# Substitutions in a minibinder against an SGNH hydrolase-type esterase

The target is an SGNH hydrolase-type esterase domain-containing protein from Desulfovibrionaceae.

Target sequence: MIICFIGDSLVNGVSDPDARGWVGRLLADIRGGQESIEAAYNLGIRRNSSADILVRWEDEVQRRLLGDAPMRLVFSFGAADMAPAPDRESRLTMEESIANARAILTRANELYPVIMVGPPPMADPSFTRRLTTLDKRYAGLCAEFGIPYLHIIEDLRNSEIYFEELVSGDGVHPGAAGYAHIFRLVNAWPAWRGWLEAPIQGS

Starting binder sequence: SDEEKLMDVLERYLPKLDERIEEARENGDEENRKNLEYFRKYARYHKRKLEEGDLKGDPAELIEKLRAIYPDNVGPE

Modelled complex:
Amino acid sequence: MIICFIGDSLVNGVSDPDARGWVGRLLADIRGGQESIEAAYNLGIRRNSSADILVRWEDEVQRRLLGDAPMRLVFSFGAADMAPAPDRESRLTMEESIANARAILTRANELYPVIMVGPPPMADPSFTRRLTTLDKRYAGLCAEFGIPYLHIIEDLRNSEIYFEELVSGDGVHPGAAGYAHIFRLVNAWPAWRGWLEAPIQGS
Amino acid sequence: SDEEKLMDVLERYLPKLDERIEEARENGDEENRKNLEYFRKYARYHKRKLEEGDLKGDPAELIEKLRAIYPDNVGPE
Repeated sequence: MIICFIGDSLVNGVSDPDARGWVGRLLADIRGGQESIEAAYNLGIRRNSSADILVRWEDEVQRRLLGDAPMRLVFSFGAADMAPAPDRESRLTMEESIANARAILTRANELYPVIMVGPPPMADPSFTRRLTTLDKRYAGLCAEFGIPYLHIIEDLRNSEIYFEELVSGDGVHPGAAGYAHIFRLVNAWPAWRGWLEAPIQGS
Repeated sequence: SDEEKLMDVLERYLPKLDERIEEARENGDEENRKNLEYFRKYARYHKRKLEEGDLKGDPAELIEKLRAIYPDNVGPE
């Protein structure tokens, strides 16, 4: 199978001194035992909002198709949507973000198996509060379409190490321990594990 | 100085925040309790940095942020 990880700088792994993020740690953890994975692509882009992802995700996924190999998608976005902006509380309103996520997820789920990972917390409490609201809204949207959704924000905002990595940096991106924590949450997730333990042959 | 103003705001604000967290806990308002606890972590971090002489960022901006989150309880002046 082919896997695409689609999202923002947190999917890319920005500020990880190990240069892996949580995506690279996932892929390293399955090395040698997962011959069913023919390729995996990190399609995280810095500062990408749901609006940016909406316009690019389908074309980028289509360019990575390989013969009859099944394609599967992991989305993680929304942090950039809720980022503060000069004239607005956030770059996108909650409703703009939900509309974009609906358009992305409805179309993606028609074409491919989809799972979604929610946004992490930020150092700024108002930014994190907006993200906790968005997280609930994204989970509700995913449930509407039968898309597995992983909440990460609660575990991460209770982590002193995650918080310390945020405040030591730019308030948005963790370091090695924070990305490793996200990796552990995703790696233990039954929806992700089920993709790794699925039969090798196309189901 | 703006740092002295920030310390004064933090010292008055943190006890009020503790009271609000306890009220949220007693009322079973778990979402608000969690948001307030995270804000307390943020406030405690900046107080510690101010005490260590290692504050990053503008004290006046931090004061305004605290006021925006808790306007009713931050009228220091």

All structures and effects described here come from computation, not from experiment.

## Step 1: N35S, Y38F, F39Y

Against the target, N35S, Y38F and F39Y together make for a much worse predicted binder. All sit in the binder's second helix. Without a hydroxyl, F38 loses the hydrogen bond to the backbone of target M122, though its ring stays against P125, T128, R157 and F163. S35 hydrogen-bonds to target R129 instead of R157, and Y39 adds a bond to target S126. These new bonds apparently fail to compensate, and the starting design remains the template, the best design so far.

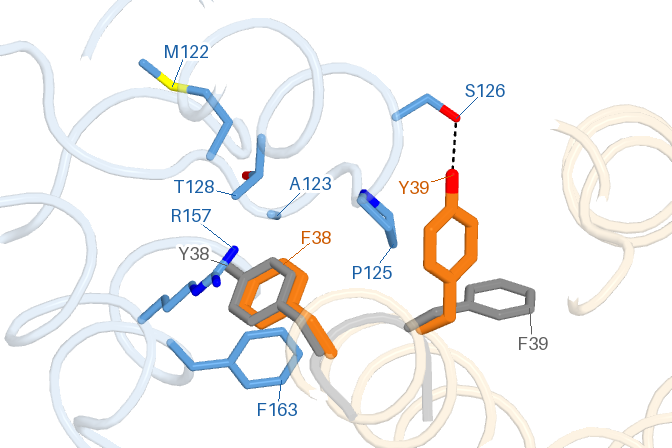
Y38F and F39Y, with old side chains in gray, new ones in orange, and target residues including M122, P125 and S126 in blue. These views use one predicted model apiece and draw its polar contacts as dashes; the text goes by what most predictions agree on, which may be fewer bonds.

## Step 2: N35Q, Y38F

When N35Q and Y38F are introduced, the modelled complex is much weaker. The longer Q35 still rests against target R129 but hydrogen-bonds to the P125 backbone in place of R157. F38 again cannot bond to target M122. The same hydrogen bonds vanish as in step 1, suggesting that at least one of them matters.

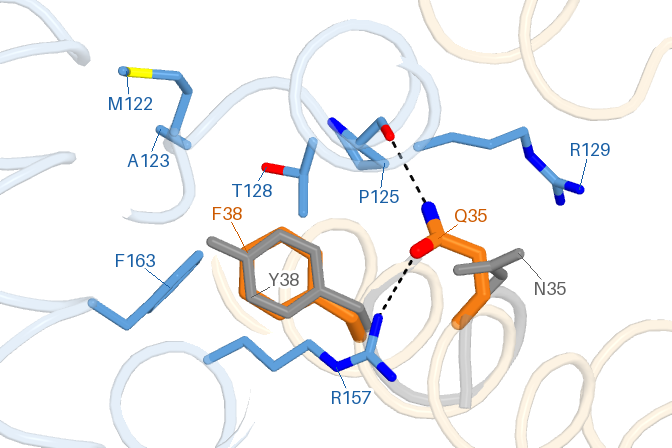
Y38F and N35Q beside target M122, P125, R129 and R157.

## Step 3: Y38Q, K41R, Y45R

The Y38Q, K41R and Y45R form of the binder is predicted to grip the target far less tightly. In the template, all three positions lie against target F163, and Y45 also covers target V167. The variant cannot be placed reliably, so its contacts are unknown. Exchanging aromatic rings for polar side chains plausibly leaves this hydrophobic patch without a partner.

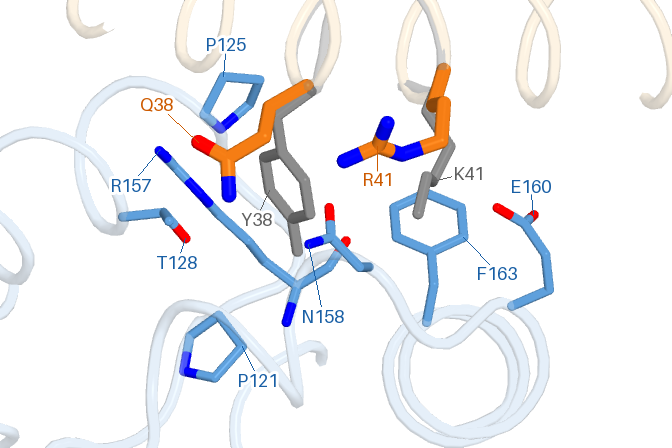
Y38Q and K41R, overlaid on the template's pose, near target R157, E160 and F163.

## Step 4: E30D, K65H, Y70H

Against the target, E30D, K65H and Y70H make for a better predicted binder, which becomes the template. In the binder's third helix, the salt bridge from K65 to target D124 gives way to a hydrogen bond from H65, which also rests against that aspartate. The less flexible histidine may be easier to hold in place. Binder positions 30 and 70 have no lasting target contact before or after, but they could contribute indirectly.

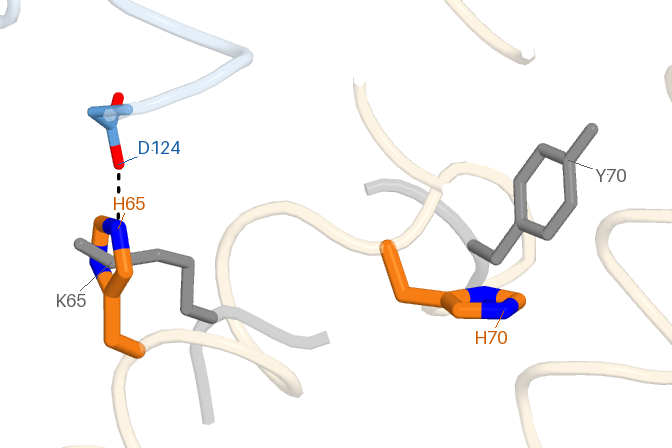
K65H and Y70H with target D124.

## Step 5: Y42Q, I69P

When Y42Q and I69P are introduced, the computed complex is much weaker. The template's Y42 lies across target A123, D124 and P125, while its I69 meets target P125 and S126. No dependable binding arrangement emerges for the variant. Glutamine lacks the flat ring that suits the target's proline, and proline at binder position 69 probably distorts the third helix.

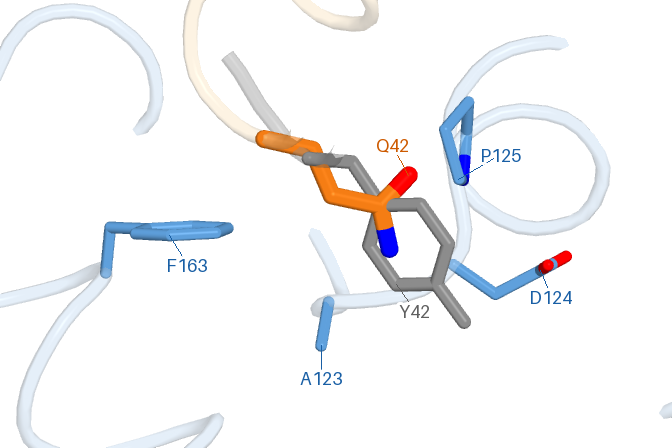
Y42Q beside target A123, D124, P125 and F163.

## Step 6: K41M, Y42F, K56M

The K41M, Y42F and K56M form is expected to grip the target far less tightly. Binder K41 forms a salt bridge with target E160 and a hydrogen bond to the R157 backbone. Uncharged methionine makes neither, keeping only the contact with target F163. F42 stays on target P125 but trades A123 and D124 for F163. M56, in a binder loop, settles against target S168, and Y45 reaches target E164. The added packing seems a poor exchange for the lysine's polar bonds.

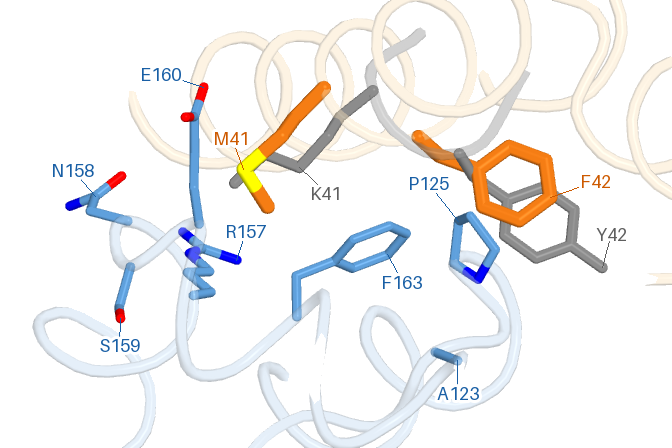
K41M and Y42F near target P125, R157, E160 and F163.

## Step 7: P15A, E31D, N73L

Against the target, P15A, E31D and N73L make for a better binder in the prediction, and all three enter the template. D31 preserves the salt bridge to target K136 with a shorter side chain, and the binder's unchanged F39 now also meets target S126 and R129. Binder positions 15 and 73 show no consistent target contact here. Replacing proline may steady the first helix, though no single substitution can take the credit.

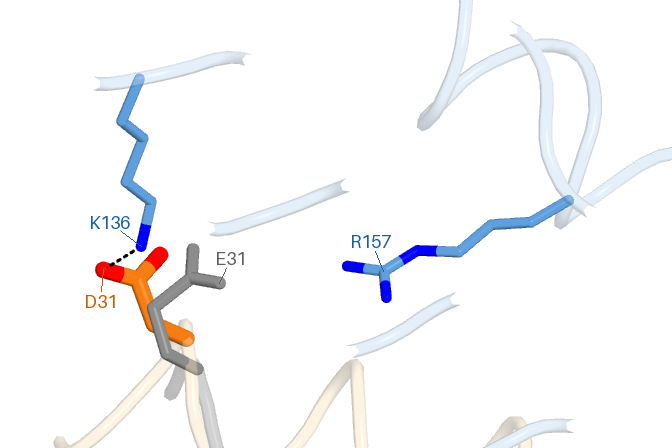
E31D with target K136 and R157.

## Step 8: K34F, N35D, D54N

When K34F, N35D and D54N are introduced, the predicted complex is weaker. F34 gives up lysine's salt bridge to target E154 and only grazes R157. D35 gains a salt bridge to target R129 but loses the hydrogen bond to R157, as serine and glutamine do at this position. Binder position 54, in a loop, has no lasting target contact. Either lost bond could underlie the decline.

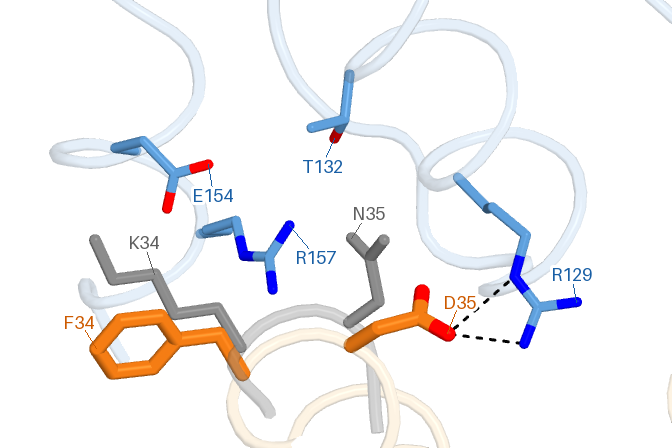
N35D and K34F near target R129, E154 and R157.

## Step 9: F39Q, K41M, Y42L

The F39Q, K41M and Y42L form is computed to grip the target far less tightly. The template's F39 and Y42 both press on target P125. This variant removes both rings, along with the charge that pairs with target E160. Its position on the target is uncertain, so these losses are only a likely explanation.

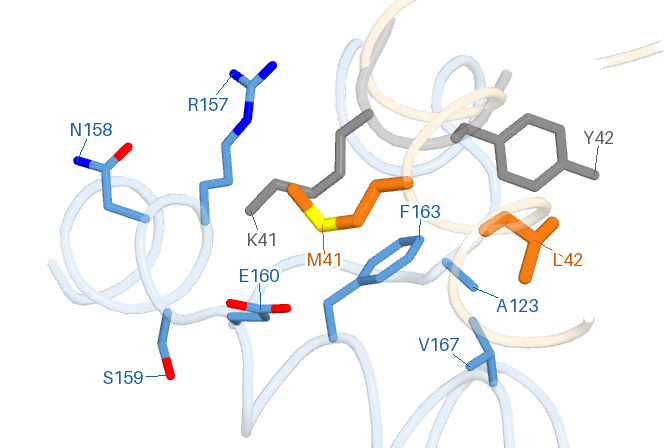
K41M and Y42L beside target A123, R157, E160 and F163.

## Step 10: K41P, I69S

Against the target, K41P and I69S make for a much worse predicted binder. Proline cannot reproduce the bonds from K41 to target R157 and E160, and it may kink the second helix. Serine offers target P125 little of isoleucine's hydrophobic surface. The modelling yields no trustworthy complex in which to check either idea.

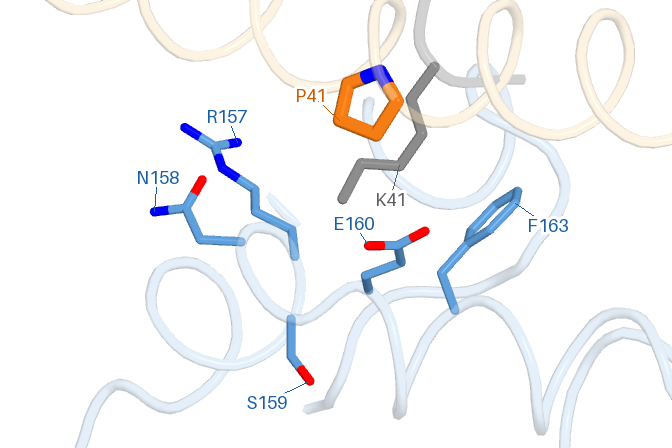
K41P near target R157, E160 and F163.

## Step 11: N32T, P71R

When N32T and P71R are introduced, the modelled complex is tighter, and this variant becomes the template. Neither position touches the target consistently, before or after. Elsewhere, binder K41 and Y42 gain packing against target E160 and F163, respectively. However, binder F39 withdraws from target S126 and R129, I69 leaves S126, and binder D72 approaches the like-charged target E89. These mixed changes do not clearly explain the gain, although removing proline may help the third helix.

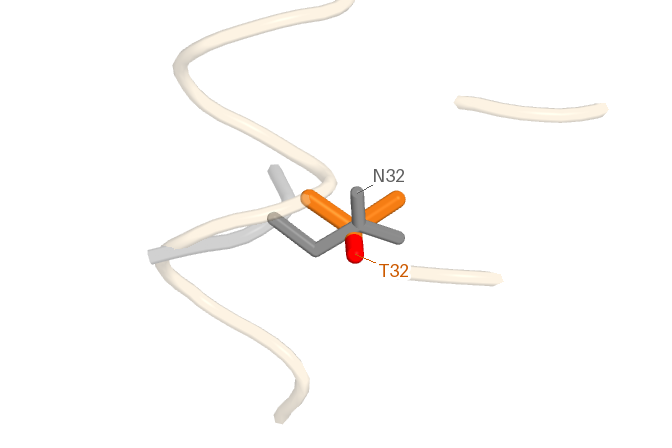
N32T, with no target residue near enough to be drawn.

## Step 12: K34Q, K41A, I69R

The K34Q, K41A and I69R form is predicted to grip the target far less tightly. Binder position 34, previously in only glancing contact, now hydrogen-bonds to target E154 and R157, and R69 adds a salt bridge to target D124 while staying on P125. A41, however, loses the bonds to target R157 and E160 and merely brushes F163. Because the other positions gain contacts, losing K41 is a plausible cause, though it is not tested alone.

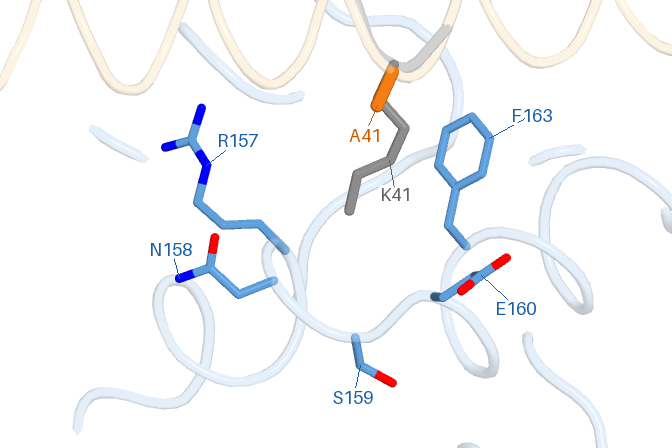
K41A beside target R157, E160 and F163.

## Step 13: K34E, Y42I, H65R

Against the target, K34E, Y42I and H65R make for a much worse computed binder. Y42I removes the ring lying against target A123, P125 and F163, and H65R replaces the hydrogen-bond partner of target D124. K34E may also bring a repelling charge toward target E154. The variant finds no convincing placement, and these effects cannot be separated.

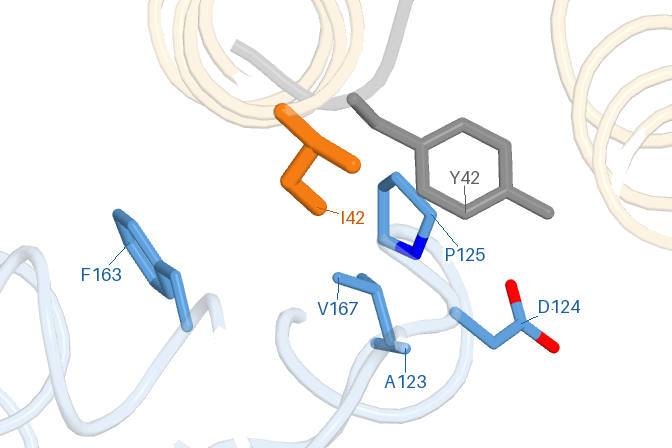
Y42I near target A123, P125 and F163.

## Step 14: L55F, L62F, I69V

When L55F, L62F and I69V are introduced, the predicted complex is much weaker. Binder position 69 slips from target P125 to S126. Binder K41 and Y42 lose packing against target E160 and F163, although F39 regains target R129. Positions 55 and 62, in the binder's loop and third helix, make no regular target contact with either side chain, so the bulkier rings may act by disturbing the binder's own fold.

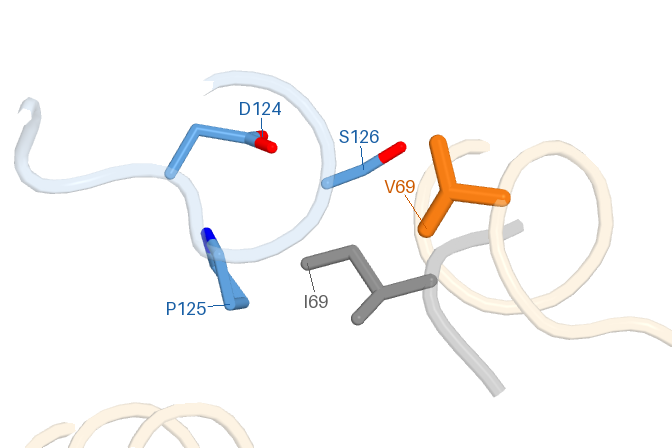
I69V with target D124, P125 and S126.

## Step 15: Y38F, Y42L

The Y38F and Y42L form is expected to grip the target far less tightly. Phenylalanine lacks the hydroxyl with which binder Y38 bonds to the backbone of target M122, and leucine replaces the ring that spans target A123, P125 and F163. No reliable complex is obtained, so the new contacts are unknown, but the result fits the earlier declines whenever either tyrosine is among the residues replaced.

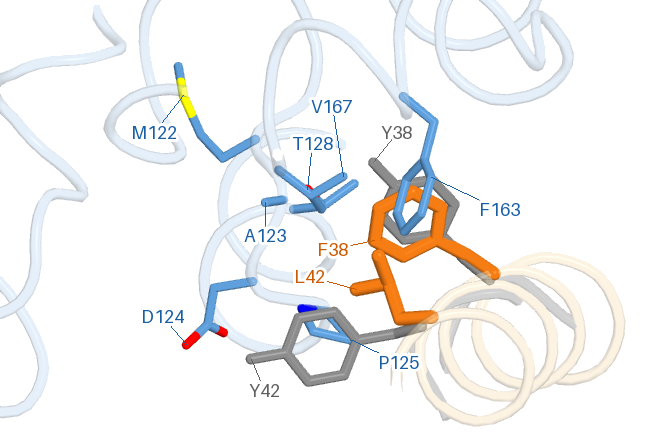
Y38F and Y42L, overlaid on the template's pose, near target M122, A123, P125 and F163.

## Step 16: E11K, Y13F, I69V

Against the target, E11K, Y13F and I69V make for an essentially unchanged predicted binder, and the template stays as it is. V69 rests on target P125 as isoleucine does, and binder D72 gains packing against target R129. Positions 11 and 13, in the binder's first helix, have no persistent target contact before or after. Since valine is tolerated here, the decline in step 14 probably involves L55F, L62F or their combination with I69V.

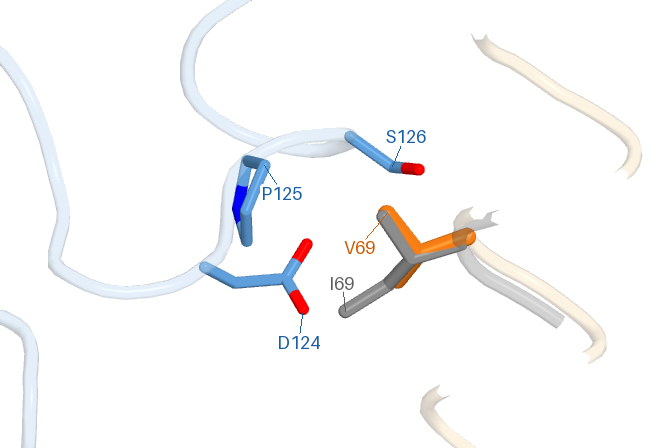
I69V beside target D124, P125 and S126.

## The final design and what the target favors

The best design is the template from step 11, which carries P15A, E30D, E31D, N32T, K65H, Y70H, P71R and N73L. It is predicted to bind far better than the starting design, with a confidently modelled interface.

Final binder sequence: SDEEKLMDVLERYLAKLDERIEEARENGDDDTRKNLEYFRKYARYHKRKLEEGDLKGDPAELIEHLRAIHRDLVGPE

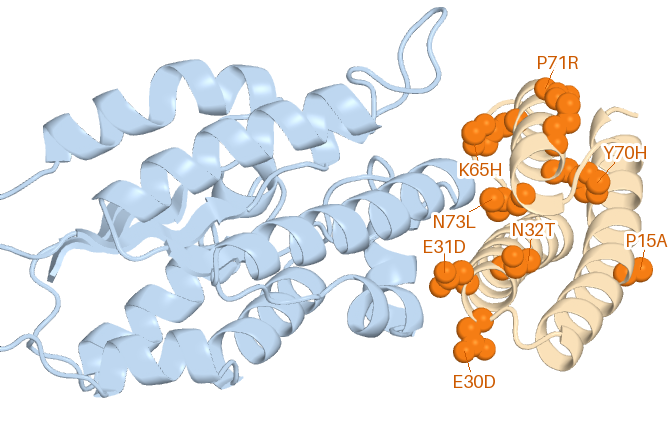
The whole final complex, with the target in pale blue, the binder in pale orange, and side chains that differ from the start as orange spheres.

The predictions favor an aromatic face on the binder's second helix, covering target P125 and F163. Binder Y38 and Y42 each touch both, and the hydroxyl of Y38 also bonds to the target M122 backbone. Binder F39 adds to the cover on target P125, and binder Y45 extends it to target V167. Polar partners flank these rings: a lysine at 41 for target E160 and the R157 backbone, an asparagine at 35 for target R157, and an acidic residue at 31 for target K136.

On the third helix, the favored design offers histidine at 65 to target D124 and an aliphatic side chain at 69, where valine also appears acceptable, to target P125. In the final model, binder D72 forms a salt bridge with target R129, and binder L73 lies against target P125 and R129.

The predictions argue against replacing binder N35, Y38, K41 or Y42, putting proline into the contacting helices, or adding bulk at 55 and 62, although each change is seen only alongside others. They favor keeping the central contacts intact and refining the positions around them.